The starting design is an antibody Fv set against a TusA family sulfurtransferase from an Anaerolineales bacterium, with its heavy chain along a target strand and its light chain over the neighbouring loops.

Target sequence: MTNTPKPDQTIDLTGLRCPNLVIAIIAALRPMRHPQILQVIANDLTAPSNVSAWARQSGHALLEMYEENGRFIFYLQRAQHVSAASPSFNQQEAL

Starting Fv: VH: EVQLQQSGPVLVKPGASVKISCKASGYFAKLGDFHWVRQSNGKSLEWIGRIYITSGRTSYKHNFKDKASLTVDKSSSTAYMELHSLTSEDSAVYYCARIFFAYWGQGTTLTVSS VL: QAVVTQESALTTSPGETVTLTCRSSTGAVTTSNYANWVQEKPDHLFTGLIAGTSKRHPGVPARFSGSLIGDKAALTITGAQTEDEAIYFCALQYGSTRVFGGGTKLTVL

Co-folded model of the target and the binder:
């Protein structure tokens, strides 16, 4: 049985909705570096779809997602190289 | 586009064990958790337990702790529930569900009959 | 252990507002029970409507809202439609476990 990764940073984004949720994740990841892990706590019910799609496009790894006490808990691993071609046209990124 | 596909109906004799599968597809098919619920007599719902896909960690309702065993295969995004020592009281439709019960499988009918 | 109680049946008409309730045998329902509302349509078609007391799942019509009213969780359908005829279950969280109510059959005539 695999244990939950130990995060290097934790951010509680309860109450934020997309796109502000993803904007806050981006800001939190900016000072981090590979292979550091960000734990994100959120309660926006669109977060699984939006965070998953954004992580795929940005190159960050979405390692785990849990459901607990009305919240989603994401574990995101900082990519070594963030895609410079990240779609600025994608509404989910709002960057 | 989140979909949950369950294995087909099962007819068994009392005392048997069965294994029901639930395959997830979509953006986060390999992440999160599966909940298992049964519906008896076409109305009553009972929460059985849940399993996290990535860790395999489980939680069970107390009365199902010795009845059900939950496992998961992350590579195929498939959750399994094994039901033990079946009796006629276990005849029900069994469902998997995800994302705070937003998405449900189509159900697996289990009939336990002598 | 905890028993979750719902009205067995309610009847409404298109355009009317109807409220379904969800009571806990252990006391007042609070936000710490993270109430969920689930709709069952014919042929065992289950869909989640509300999670965490009041948050609507993506794609759920705005006429569905969740709240706490008095000591109960509530699902309110504002402007009921004929396709809302269904069975509605609530689920309450108690620690790491969940308990479903018996379901409310809503008839829209």
């Amino acid at each position: 049985m695999t244990n939950t990764p130990k995060p290097d940073q934790t951010i509680d984004l309860t109450g934020l909705r997309c796109p502000n949720l993803v904007i806050a994740i981006i800001a939190a990841l900016r000072p981090m570096r590979h292979p550091q892990i960000l734990q994100v706590i959120a309660n926006d019910l669109t977060a699984p779809s939006n965070v998953s799609a954004w992580a795929r496009q940005s190159g960050h790894a979405l390692l785990e997602m849990y459901e607990e006490n009305g919240r989603f808990i994401f574990y995101l691993q900082r990519a070594q190289h963030v895609s410079a071609a990240s779609p600025s046209f994608n509404q989910q990124e709002a960057l | 586009e989140v979909q949950l596909q369950q294995s087909g109906p099962v007819l068994v004799k009392p005392g048997a064990s069965v294994k029901i599968s639930c395959k997830a597809s979509g953006y986060f098919a390999k992440l999160g958790d599966f909940h298992w619920v049964r519906q008896s007599n076409g109305k009553s719902l009972e929460w059985i337990g849940r399993i996290y896909i990535t860790s395999g960690r489980t939680s069970y309702k107390h009365n199902f702790k010795d009845k059900a065993s939950l496992t998961v295969d992350k590579s195929s995004s498939t959750a399994y529930m094994e039901l033990h020592s079946l009796t006629s009281e276990d005849s029900a439709v069994y469902y998997c569900a995800r994302i705070f019960f937003a998405y449900w499988g189509q159900g697996t009918t289990l009939t336990v009959s002598s | 252990q905890a028993v979750v109680t719902q009205e067995s049946a309610l009847t409404t008409s298109p355009g009317e507002t109807v409220t379904l309730t969800c009571r806990s045998s252990t006391g007042a329902v609070t936000t710490s029970n993270y109430a969920n509302w689930v709709q069952e349509k014919p042929d065992h078609l289950f869909t989640g409507l509300i999670a965490g007391t009041s948050k609507r799942h993506p794609g759920v019509p705005a006429r569905f809202s969740g709240s706490l009213i008095g000591d109960k969780a509530a699902l309110t359908i504002t402007g009921a439609q004929t396709e809302d005829e269904a069975i509605y279950f609530c689920a309450l969280q108690y620690g790491s476990t969940r308990v479903f109510g018996g379901g409310t059959k809503l008839t829209v005539l």

Structures and binding outcomes here are all computed predictions, not measurements. Binder residues carry H: or L: for the heavy or light chain, target residues have no prefix, and numbering is sequential along each chain.

H:G32 makes a backbone-to-backbone hydrogen bond with M65, and the backbones of H:I99 and H:F100 bond to E67. The H:F100 side chain lies among L45, E67, G70, R71 and F72. CDR-L2 covers L45, while L:Y34 and L:Q93 meet the loop at N69. Each variant is compared with the parent sequence, meaning the best design so far.

The H:F100->P variant's predicted engagement with the target fades sharply. No reliable bound arrangement emerges. Proline lacks both a backbone NH to offer E67 and the reach of phenylalanine toward G70, R71 and F72, and either loss could be responsible.

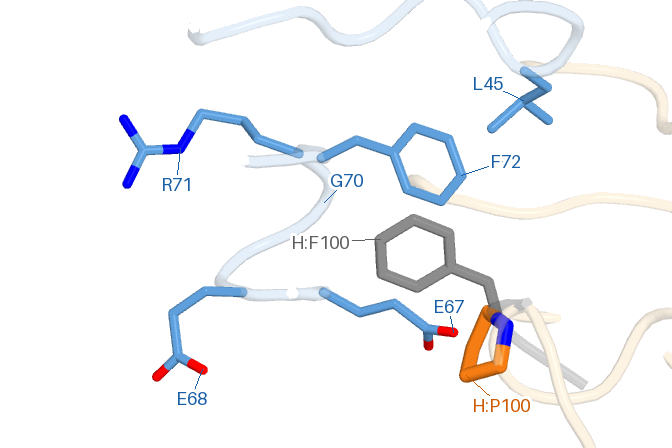
H:F100->P overlaid on the parent's pose near L45, E67 and F72, with the old side chain gray, the new one orange and target residues blue. These views use one predicted model apiece and draw its polar contacts as dashes; some don't hold up in repeat predictions, and the text doesn't count them.

If L:Y34->V goes ahead, the parent sequence is expected to be roughly matched as a binder. Valine in this CDR-L1 position keeps the contact with N69 and gives up G70, so the full ring seems dispensable. With nothing gained, tyrosine stays.

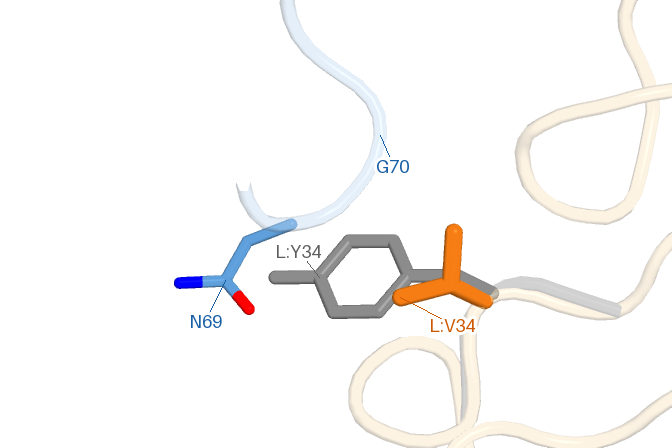
L:Y34->V beside N69 and G70.

The predicted effect of H:Y27->V/H:H35->F on affinity is detrimental. In CDR-H1, H:27 only grazes the target helix before and after, while H:F35 presses on E67, which histidine hardly reached. H:D33 loses its packing on E67 and H:L31 shifts from E64 to M65. A nonpolar ring against a carboxylate is a plausible cost, though neither substitution is isolated.

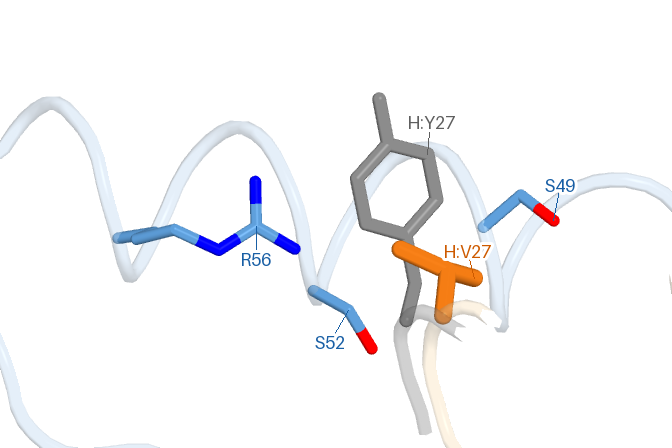
H:Y27->V near S49, S52 and R56.

Predicted affinity for the H:L31->I/H:D33->Q variant stays about the same. Isoleucine keeps L62 and trades E64 for M65. Glutamine removes a negative charge beside E67 and hydrogen bonds to it, but H:R50 loses its bond to the E67 backbone and H:F28 leaves M65. The gains and losses may cancel, and the pair is not kept.

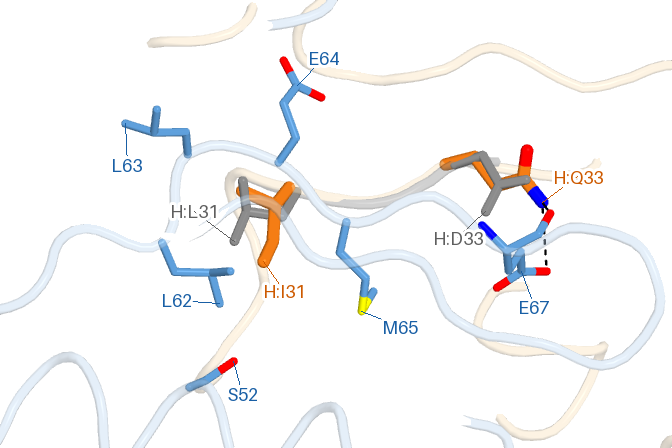
H:L31->I/H:D33->Q along L62, E64, M65 and E67.

With H:Y27->V/H:L31->I/H:F100->M, modelled engagement intensifies, and this becomes the parent sequence. H:I31 now spans L62, E64 and M65, while H:V27 remains at the fringe of the helix. Methionine in CDR-H3 gives up L45 but preserves the backbone bond to E67 and the packing on E67, G70, R71 and F72. A better nonpolar fit along the strand may be the reason, but the credit belongs to the set.

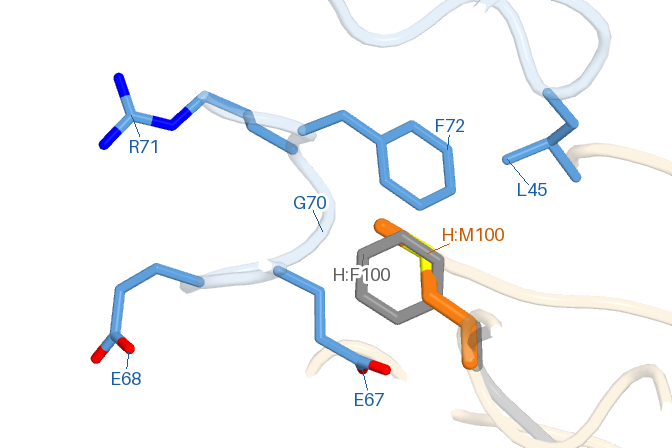
H:F100->M among L45, E67, G70, R71 and F72.

If L:A51->T goes ahead, the parent sequence is predicted to be by far the better binder. This framework alanine only brushes L45 in the parent. Threonine packs against it, and a hydrogen bond from H:H35 to E67 disappears. The branched side chain may nudge the target out of place.

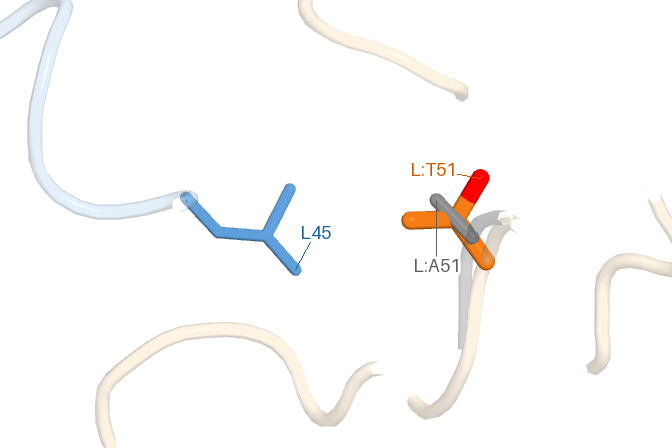
L:A51->T next to L45.

The expected effect of H:Y52->A on affinity is beneficial, and it is carried forward. The CDR-H2 tyrosine rested on Y66, whereas alanine has no lasting target contact. H:D33 now packs against Y66 and bonds to the E67 backbone, suggesting that removing the ring lets CDR-H1 settle against the strand.

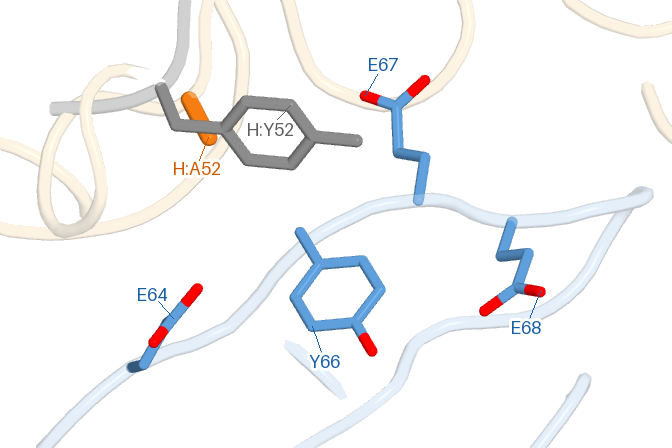
H:Y52->A near E64, Y66, E67 and E68.

Predicted affinity for H:T54->Y/H:G56->H/L:K55->Y goes down. H:Y54 reaches N3 and P5 but loses threonine's hydrogen bond to E64, and H:H56 finds no steady partner. L:Y55 stays on L45 and bonds to N43. The new contacts evidently do not compensate, and it is unclear which substitution is at fault.

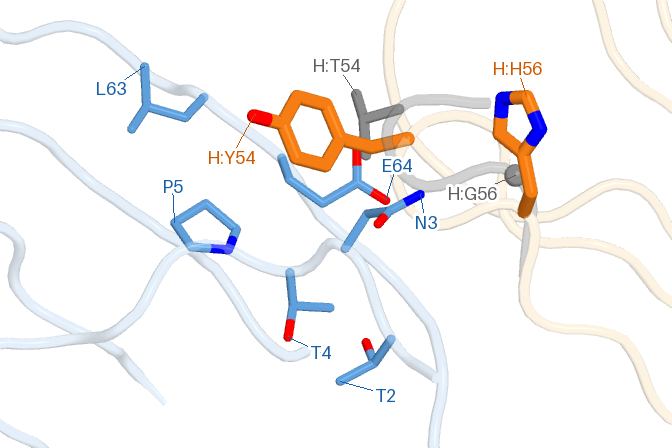
H:T54->Y/H:G56->H near T2, N3, P5 and E64.

The H:M100->E variant's modelled engagement drops steeply. The backbone bond to E67 survives, but only F72 remains of methionine's packing partners, and the new carboxylate sits close to that of E67. Charge repulsion together with lost packing is the likely explanation.

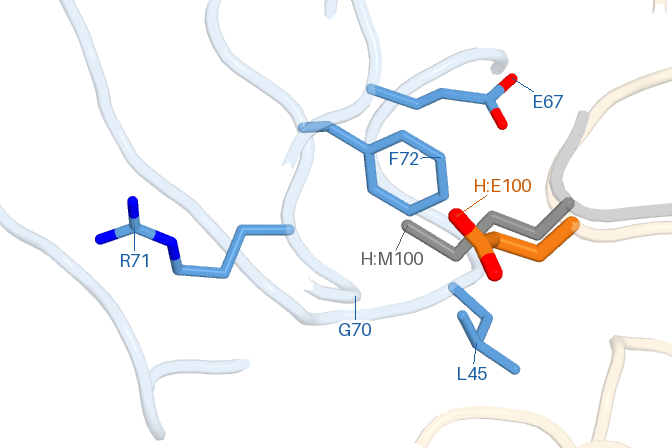
H:M100->E beside E67, G70, R71 and F72.

Should H:D33->V/H:G56->T/H:I99->R go ahead, the parent sequence is expected to remain much the stronger binder. Valine loses aspartate's hold on Y66 and E67, arginine contacts P48 but not F72, and H:T56 merely skims N3. CDR-H2 picks up contacts with Y66, yet the H:G32 backbone bond to M65 is gone. That points to a disturbed strand pairing, with no single culprit established.

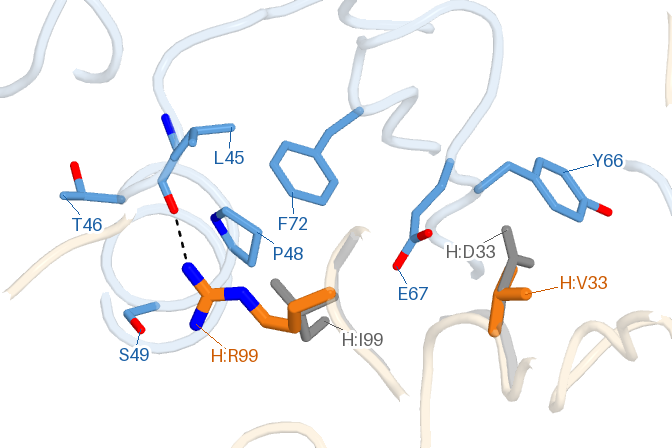
H:I99->R/H:D33->V around P48, Y66, E67 and F72.

The computed effect of H:G32->N/L:Y34->W on affinity is severely detrimental. In the parent, glycine pairs with the M65 backbone and tyrosine lies on N69 and G70. The variant cannot be placed with confidence, so there are no new contacts to show which enlargement hurts.

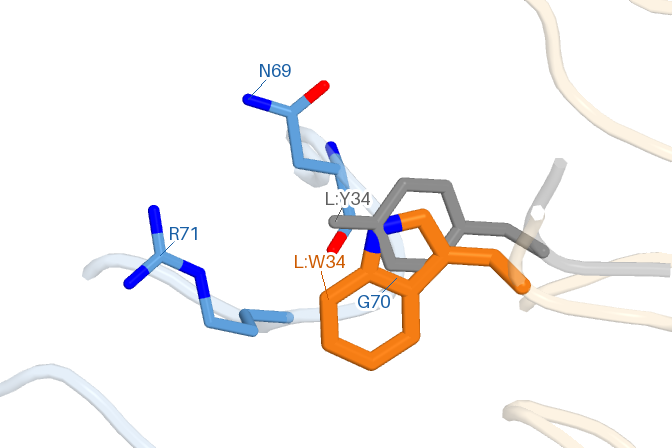
L:Y34->W by N69, G70 and R71.

Predicted affinity for H:M100->S/L:Y34->W goes far down, again without a dependable pose. Serine is probably too small and polar to replace methionine against G70, R71 and F72. However, the tryptophan is shared with the previous variant and could account for both results.

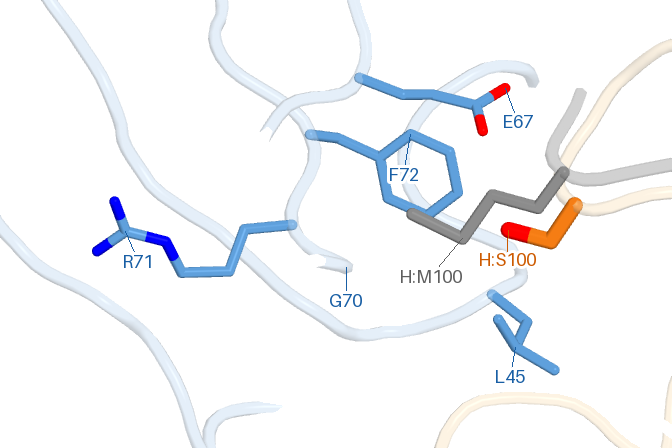
H:M100->S near E67, G70, R71 and F72.

Engagement is predicted to weaken greatly with H:G32->L/H:S55->A/L:G95->L. H:L32 keeps the M65 backbone bond and adds packing on P48, M65, Y66 and F72, but H:I99 loses its bond to E67 and H:I31 leaves L62. H:A55 lacks serine's backbone bond to T2, while L:95 stays marginal to N69. Bulk at H:32 may wedge the interface apart, though it is not tested alone.

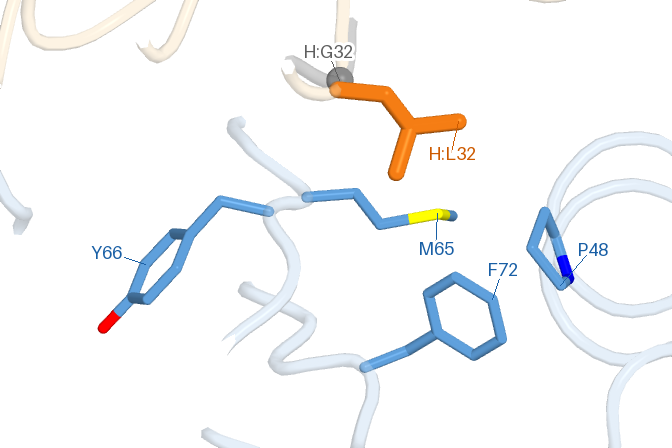
H:G32->L among P48, M65, Y66 and F72.

If L:H57->Y goes ahead, the parent sequence remains the better predicted binder. Both rings lie against L45 from CDR-L2, so the contacts do not explain the loss.

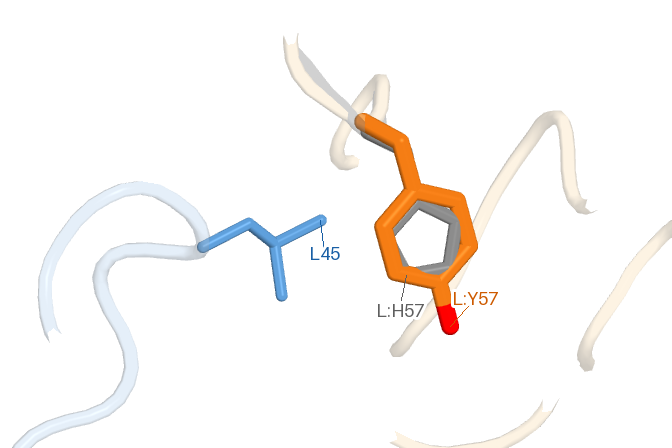
L:H57->Y against L45.

The predicted effect of H:F28->D/H:T54->V on affinity is beneficial, and both enter the parent sequence. Aspartate keeps P48 and releases S49, while neighbouring H:V27 comes to rest on S49, S52 and A53. H:V54 still packs against E64 without threonine's hydrogen bond, so that bond appears dispensable. Removing the ring may give CDR-H1 room at the helix, but either substitution could supply the gain.

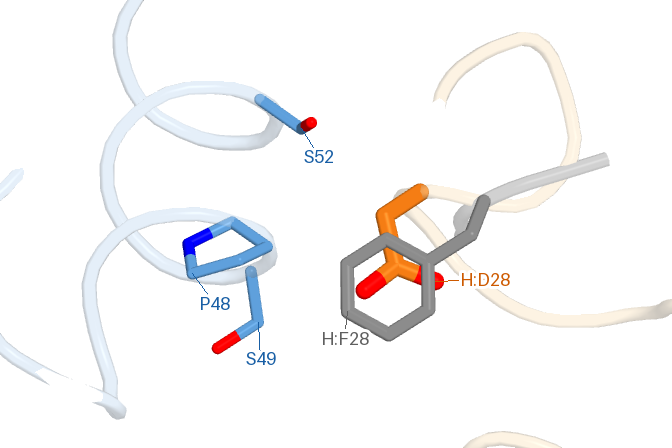
H:F28->D by P48, S49 and S52.

Predicted affinity for the H:S55->N variant falls a long way. In this parent, serine packs against N3 and bonds to it through its backbone, whereas asparagine only brushes the target's N-terminus and E64. H:D33 also loses Y66 and its bond to the E67 backbone, so a small change in CDR-H2 seems to unsettle the central contacts.

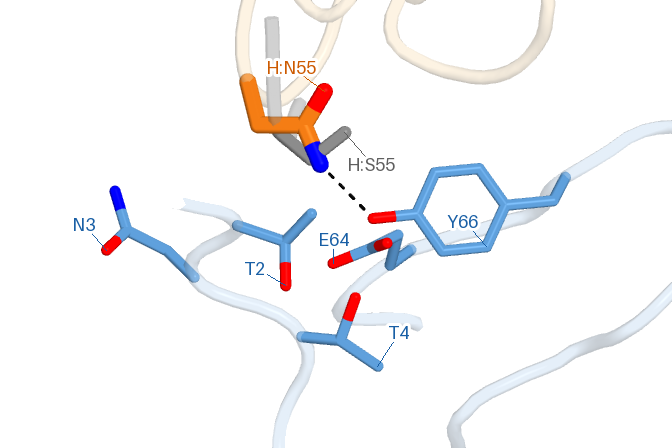
H:S55->N near T2, N3, T4, E64 and Y66.

The H:D28->Q/L:P58->H/L:Q93->A variant's computed engagement fades. H:Q28 keeps P48, but L:H58 holds only T46 where proline also covered L45. Alanine removes the CDR-L3 hydrogen bond to N69, although L:Y34 gains one to that residue's backbone. The light chain losses are the likelier cause.

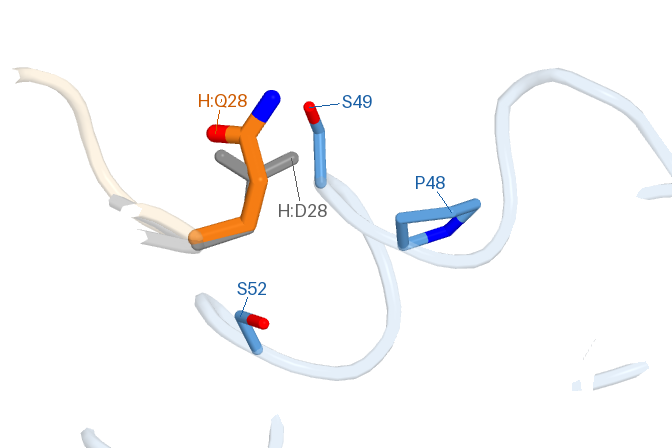
H:D28->Q near P48, S49 and S52.

If H:D28->V goes ahead, the parent sequence is about equalled in predicted binding, so aspartate stays. Valine also contacts P48, suggesting that the charge is unnecessary. H:V27 loses S52 and A53 at no evident cost, which argues against those contacts explaining the earlier gain.

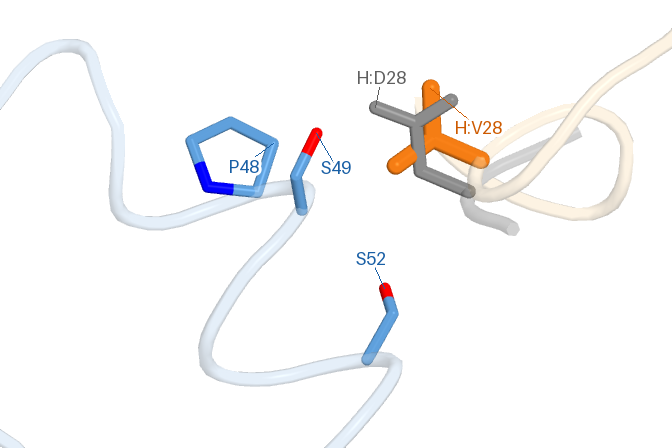
H:D28->V alongside P48, S49 and S52.

The best design overall carries H:Y27->V/H:F28->D/H:L31->I/H:Y52->A/H:T54->V/H:F100->M with an unchanged light chain. It has a confidently modelled interface and is predicted to bind far better than the start.

Final Fv: VH: EVQLQQSGPVLVKPGASVKISCKASGVDAKIGDFHWVRQSNGKSLEWIGRIAIVSGRTSYKHNFKDKASLTVDKSSSTAYMELHSLTSEDSAVYYCARIMFAYWGQGTTLTVSS VL: QAVVTQESALTTSPGETVTLTCRSSTGAVTTSNYANWVQEKPDHLFTGLIAGTSKRHPGVPARFSGSLIGDKAALTITGAQTEDEAIYFCALQYGSTRVFGGGTKLTVL

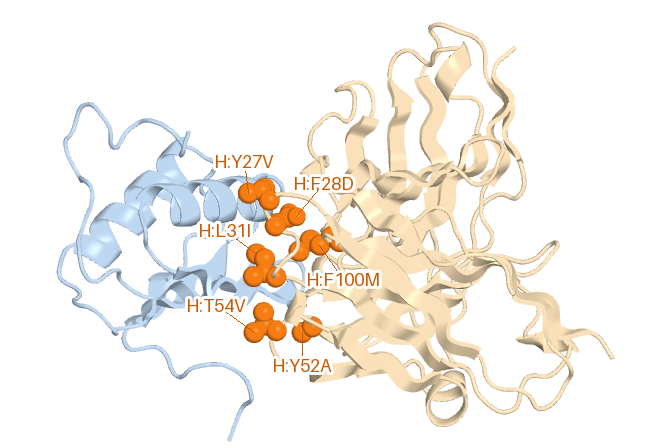
The final complex, with the target pale blue, the binder pale orange and side chains that differ from the start as orange spheres.

The predictions favor a binder that holds the target's L62 to E67 strand through backbone hydrogen bonds, from H:G32 to M65 and from H:I99 and H:M100 to E67, supported by H:D33 and H:H35. They favor a sizeable nonpolar side chain at H:100 against G70, R71 and F72, aliphatic residues at H:31 and H:99, and a small residue at H:52. Compact side chains also suit H:27, H:28 and H:54, although those were adopted only in combinations. On the light chain, the preference is to keep L:A51, L:H57 and L:P58 around L45, and L:Q93 at N69.

The clearest things to avoid are proline or a negative charge at H:100, threonine at L:51, asparagine at H:55 and tyrosine at L:57. Combined substitutions also cast suspicion on replacing H:G32, on phenylalanine at H:35, on arginine at H:99 and on tryptophan at L:34. Added packing tends to lower predicted affinity when it comes at the expense of the hydrogen bonds to M65 and E67.